# Tuning a nanobody against a bacterial monooxygenase

The target was a bacterial protein of the antibiotic biosynthesis monooxygenase family, possibly a single domain of it. The binding site covered a helical stretch and the neighboring strands and loops.

Target sequence: MIIISACIDTEPGTVEAMTDAITTMMKASEAEEGCYSYVFSIEVGNPTNIRIFERWEDEAALKAHFKTPHMAAFQAAMAEHPPKGMDLKVFDVTGEIPMPDVS

Starting nanobody: EVQLQESGGGLVQAGGSLRLSCAASGSISGIYLTGWYRQAPGKQREVVAVITTGGVIYYVDSVKGRFTISRDNAKNTVYLQMNSLKPEDTAVYYCNVGYPYDWANLEWGKGTLVTVSS

Predicted structure:
Amino acid sequence: MIIISACIDTEPGTVEAMTDAITTMMKASEAEEGCYSYVFSIEVGNPTNIRIFERWEDEAALKAHFKTPHMAAFQAAMAEHPPKGMDLKVFDVTGEIPMPDVS
Amino acid sequence: EVQLQESGGGLVQAGGSLRLSCAASGSISGIYLTGWYRQAPGKQREVVAVITTGGVIYYVDSVKGRFTISRDNAKNTVYLQMNSLKPEDTAVYYCNVGYPYDWANLEWGKGTLVTVSS
Repeated sequence: MIIISACIDTEPGTVEAMTDAITTMMKASEAEEGCYSYVFSIEVGNPTNIRIFERWEDEAALKAHFKTPHMAAFQAAMAEHPPKGMDLKVFDVTGEIPMPDVS
Repeated sequence: EVQLQESGGGLVQAGGSLRLSCAASGSISGIYLTGWYRQAPGKQREVVAVITTGGVIYYVDSVKGRFTISRDNAKNTVYLQMNSLKPEDTAVYYCNVGYPYDWANLEWGKGTLVTVSS
């Protein structure tokens, strides 16, 4: 199972300008086979920082994601509003665990 | 690092055609996305067309049916065939290269001017 954790530091106004592109990207990505979660969020108290969380069945599902028309369209939109910076981490996880017993 | 050089711009009458080329200094075969953008005076840079290494293509609506993007990985070159040109297509045209989720590190060319006269 693949998890992507990313953040994008944007210029003021970018979030507003990109709202339609972002919502289109999330909806199309959630419909892909092997996509378990695909969410863009605004950091509380830091409205120019976009937090991205993705959960994919496997590497093959993630590779297929990069071949989609909605990914190409989103990349094009992002190039019109290039971020000030970003960080991305990709994790290969064995699975979800229950909350540990803390007693 | 990949350096990009656009060529093929110029003055053309409305209804005419131009072919833009973007030559890369290094291999583009491993580069996920390449694209053409344009900037008219006093306006923001806007997407024209992008193409992925897998051949997926996106066009802005205003150029669909008139422009064709392609890439030749063996020649490390990206092309934009522009047909049925209109005065509103007048702009400086830029090419770029991009990697998945590496949007802060886009490589841009210096641009080539396209002027479409009425």

Numbering is sequential along each chain, not an antibody scheme. All structures and binding outcomes here were computed, and none was checked by experiment. Each step modified the running best, and only predicted improvements were carried forward.

## Step 1: W103->F

In the binder's CDR3 loop, W103 sat among target I8, F74, M78, P83 and M86 and hydrogen-bonded to Q75. Phenylalanine left predicted binding about the same and was not kept. It retained those nonpolar neighbors without the hydrogen bond, suggesting that packing mattered more.

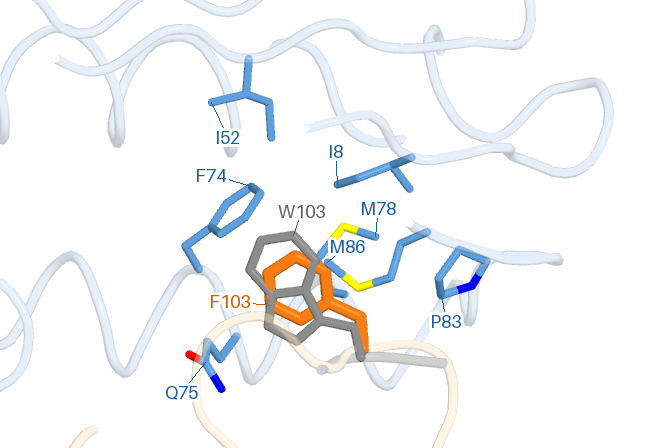
W103->F among target I8, F74, Q75, M78 and M86, with the old side chain gray, the new one orange and target residues blue. Here and below, any dashes link polar atoms that lie close in one sampled model; the description keeps to bonds found in a majority of the models.

## Step 2: A104->V/L106->Q

In CDR3, A104 only grazed target P83, G85 and M86, while L106 rested on A79. The pair was predicted to bind more tightly and became the running best. Valine packed against the residues alanine had grazed, and glutamine stayed on A79. The fuller packing may have helped, though either substitution could be responsible.

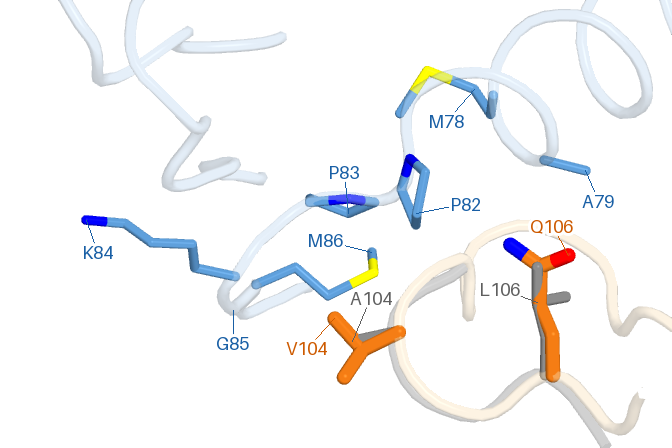
A104->V/L106->Q beside target A79, P83, G85 and M86.

## Step 3: Y32->L/V56->W

CDR1's Y32 touched target F66 and Q75 and hydrogen-bonded to the F66 backbone, while CDR2's V56 touched target P69. This variant underperformed in silico. Tryptophan added contact with target A72, but leucine kept only the F66 packing. Either the lost hydrogen bond or the added bulk could have been costly.

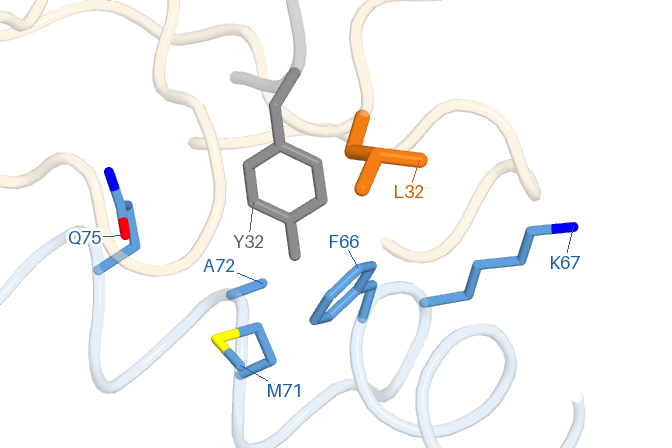
Y32->L near target F66, A72 and Q75.

## Step 4: W103->F

Phenylalanine was tried again, now alongside binder V104 and Q106, where W103 also reached target I52. This time it was predicted to be helpful and was kept. The smaller ring held the same pocket apart from I52, and new hydrogen bonds joined binder Y32 to the target's A72 backbone and the binder's Y101 backbone to target Q75. The altered loop may have settled better around it.

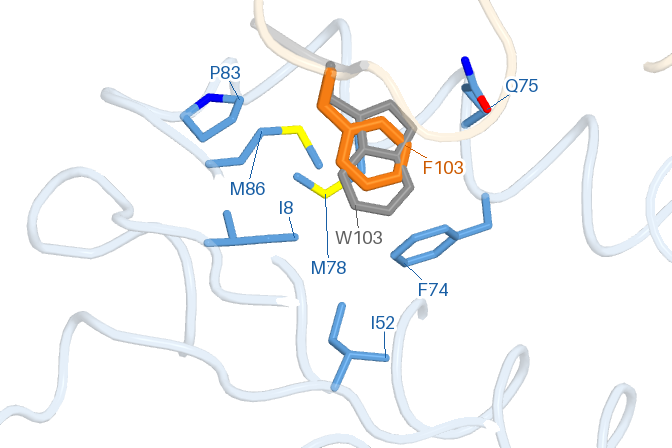
W103->F among target I8, I52, F74, M78 and M86.

## Step 5: Y32->Q/Y58->K

Binder Y32 now bonded to the backbone of target F66 and A72, and CDR2's Y58 lay against target A73. With both replaced, the nanobody was far less likely to bind, by the model. No reliable binding arrangement emerged, so contacts cannot show which substitution did the damage.

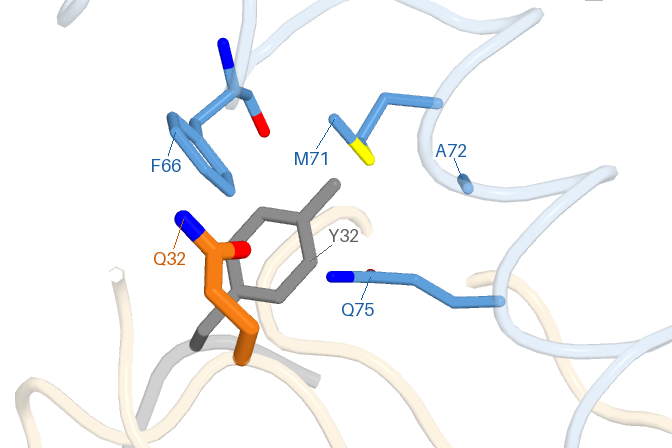
Y32->Q with target F66, M71, A72 and Q75.

## Step 6: F103->M

Binder F103 occupied the nonpolar pocket that included target I8, F74 and M86. Methionine was predicted to be very harmful. It lost contact with I8, and binder Y32, Y99 and Y101 each lost a hydrogen bond. A flexible chain probably braced this pocket less well than an aromatic ring.

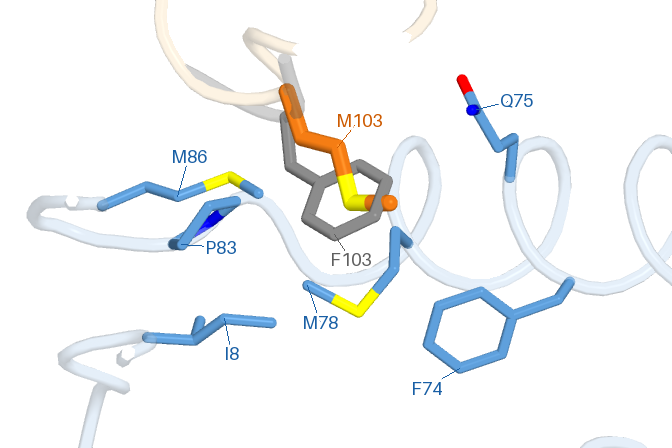
F103->M among target I8, F74, M78 and M86.

## Step 7: P100->A

CDR3's P100 leaned on target F66. Alanine was predicted to be harmless, but brought no gain and was not kept. It still touched F66, so despite some contact changes elsewhere, the proline ring seemed dispensable.

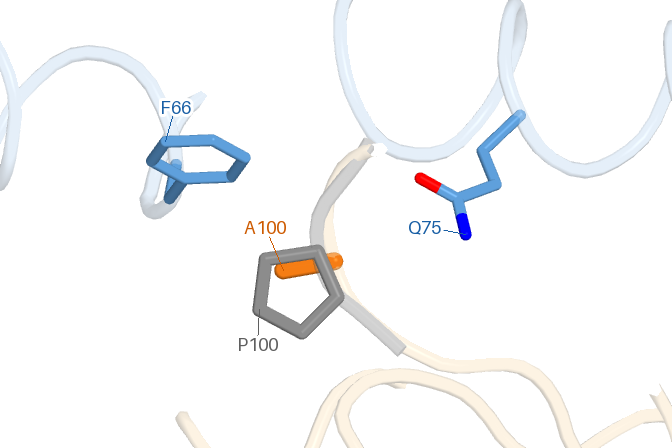
P100->A beside target F66 and Q75.

## Step 8: G54->D

CDR2's G54 had no consistent contact with the target. Aspartate outperformed it in silico, giving a new running best. Binder D54 and V56 both touched target K67, and binder Y32 reached target M71. A negative charge near lysine plausibly helped, although no salt bridge appeared in this model.

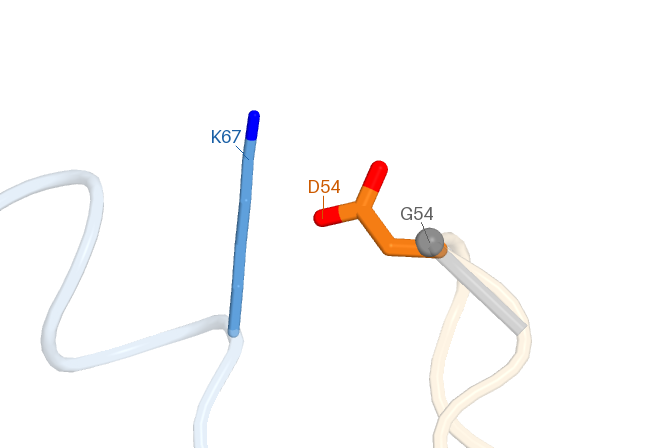
G54->D beside target K67.

## Step 9: Y58->P

Binder Y58 rested on target A73. The proline variant was predicted to bind far more weakly. The nanobody shifted, P58 merely brushed target P69, and binder Y32 lost both bonds to the target backbone, although new polar contacts formed elsewhere. Proline lacks a backbone NH and may have distorted the binder's strand.

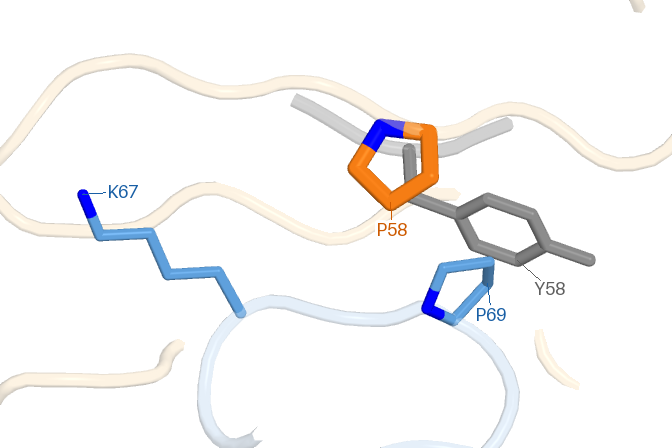
Y58->P near target K67 and P69, with the old binder laid onto the new pose.

## Step 10: Y101->L

CDR3's Y101 hydrogen-bonded to target Y38, E54 and H65 while packing against I4, F66, M71 and L88. Leucine underperformed badly in silico. It kept only F66 and L88, apparently lacking the reach and polar tip that this partly polar pocket favored.

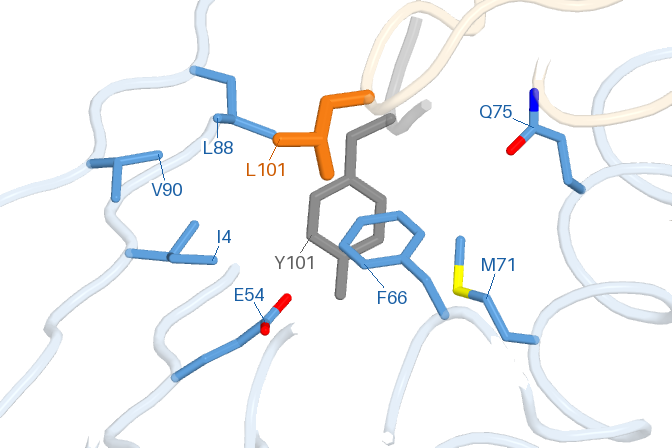
Y101->L among target I4, E54, F66, M71 and L88.

## Step 11: V50->I

CDR2's V50 touched target A76. Isoleucine was predicted to be harmful. It added contact with target A72, but the binder's framework residue Y37 lost its hydrogen bond to the A76 backbone. The extra carbon may have crowded a close fit against the helix.

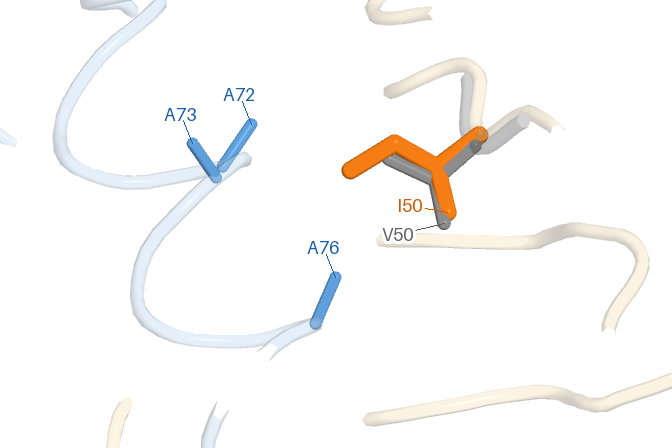
V50->I facing target A72, A73 and A76.

## Step 12: F103->W

Binder F103, nestled between target I8, F74, M78 and M86, was returned to tryptophan. The result was predicted to bind more weakly. Tryptophan regained its bond to target Q75, but binder Y32 lost its hold on target F66 and M71. Since the two rings tied in step 1, the larger one's cost probably depended on the surrounding substitutions.

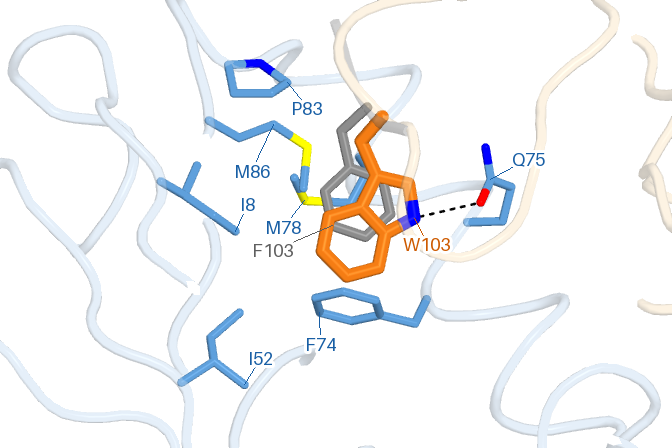
F103->W among target I8, F74, Q75, M78 and M86.

## Step 13: Y58->L

Binder Y58, on target A73, was next changed to leucine. Predicted binding held about level, and tyrosine stayed. Leucine touched both A72 and A73 on the target, suggesting that this alanine patch did not require an aromatic partner.

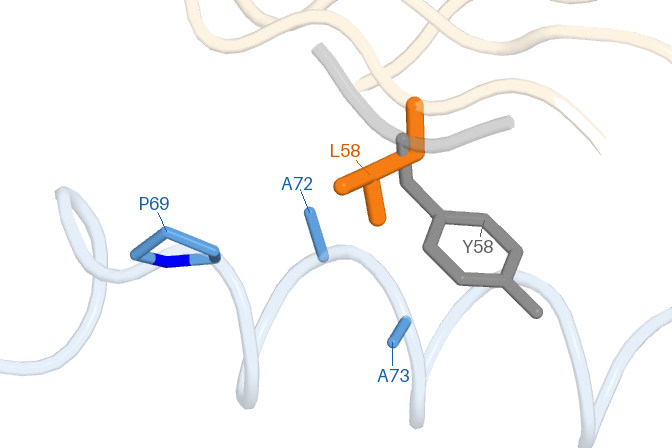
Y58->L near target P69, A72 and A73.

## Step 14: V56->Y/Y58->V

Binder V56 contacted target K67 and P69, and binder Y58 contacted A73. The double substitution was predicted to be harmless, leaving the running best unchanged. The new tyrosine kept P69 and the new valine met target A72, so these positions seemed fairly tolerant of size.

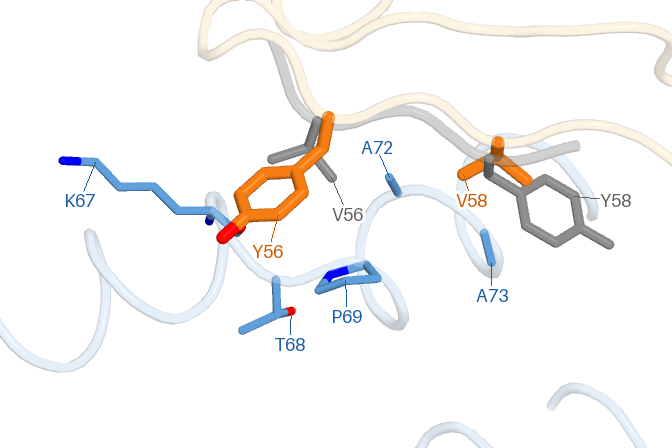
V56->Y/Y58->V beside target K67, P69, A72 and A73.

## Step 15: Y32->F

Binder Y32 packed against target F66, M71 and Q75 and bonded to the F66 and A72 backbone. Removing just its hydroxyl made the nanobody far less likely to bind, by the model. Phenylalanine made no lasting target contact, implying that the hydrogen bonds had held the ring in place.

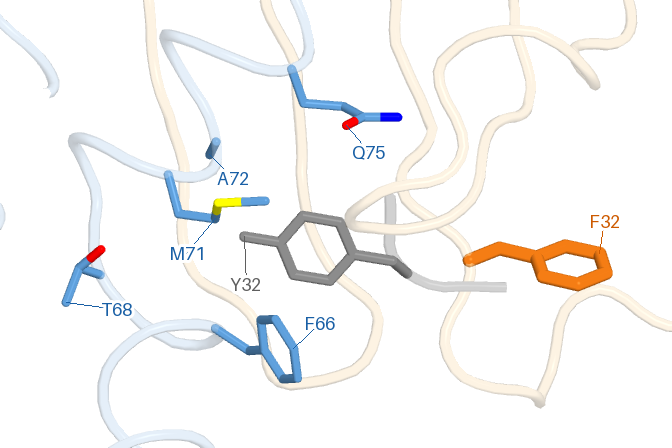
Y32->F with target F66, M71, A72 and Q75.

## Step 16: G98->L/V104->A

In CDR3, G98 scarcely reached target Q75, and V104 lay on target G85 and M86. Together the substitutions were predicted to be very harmful. Leucine pressed on Q75 and alanine on target P83, while binder Y32 and Y99 each lost a hydrogen bond. Replacing glycine may have reshaped the loop, but its effect cannot be separated from the loss of valine.

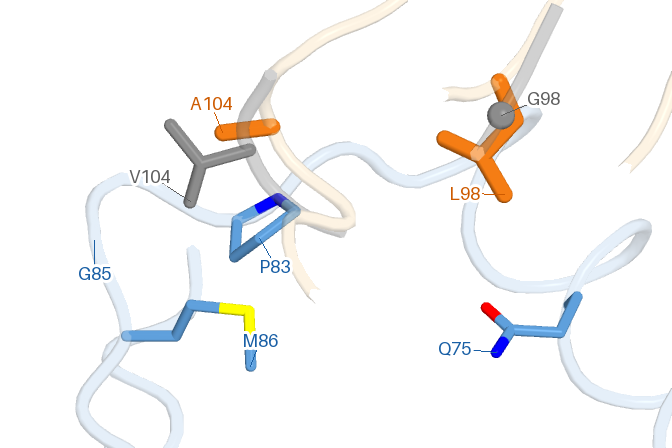
G98->L/V104->A near target Q75, P83, G85 and M86.

## Step 17: Y101->F

The hydroxyl of binder Y101 bonded to target Y38, E54 and H65. Phenylalanine underperformed in silico. Like leucine, it kept only target F66 and L88, yet its penalty was smaller, suggesting that both ring and hydroxyl contributed.

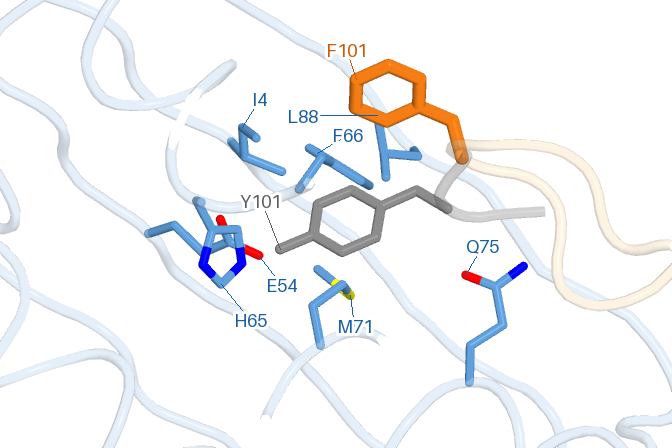
Y101->F among target E54, H65, F66 and L88.

## The final design

The overall best came from step 8 and carried G54->D/W103->F/A104->V/L106->Q. It was predicted to bind far more tightly than the starting nanobody, with a confidently modelled interface.

Final nanobody: EVQLQESGGGLVQAGGSLRLSCAASGSISGIYLTGWYRQAPGKQREVVAVITTDGVIYYVDSVKGRFTISRDNAKNTVYLQMNSLKPEDTAVYYCNVGYPYDFVNQEWGKGTLVTVSS

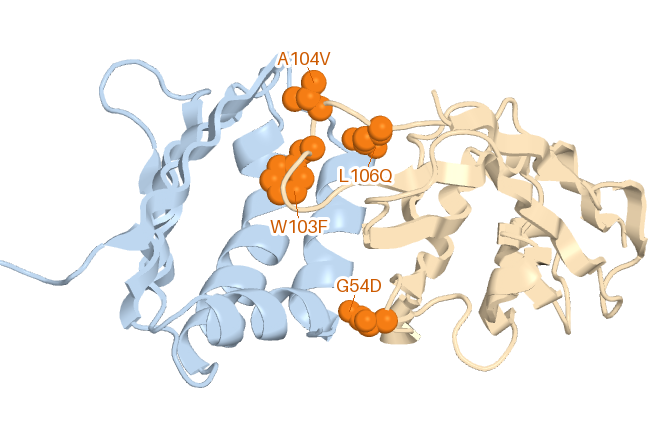
The final complex, with the target pale blue, the binder pale orange and side chains that differ from the start as orange spheres.

## What this target wants from a binder

The predictions favor three aromatic anchors on the binder. Position 32 wants tyrosine, whose hydroxyl reaches the target backbone at F66 and A72. Position 101 wants tyrosine too, pairing a ring for packing with a hydroxyl for target Y38, E54 and H65. Position 103 wants an aromatic ring in the nonpolar pocket, preferably phenylalanine once V104 and Q106 are present.

Around these anchors, the model favors that V104 and Q106 pair, aspartate at binder position 54 near target K67, and valine over isoleucine at binder position 50. Binder positions 56, 58 and 100 accept some variation. The changes to avoid are removing either anchor hydroxyl, placing methionine at 103 or proline at 58, and combining leucine at 98 with alanine at 104.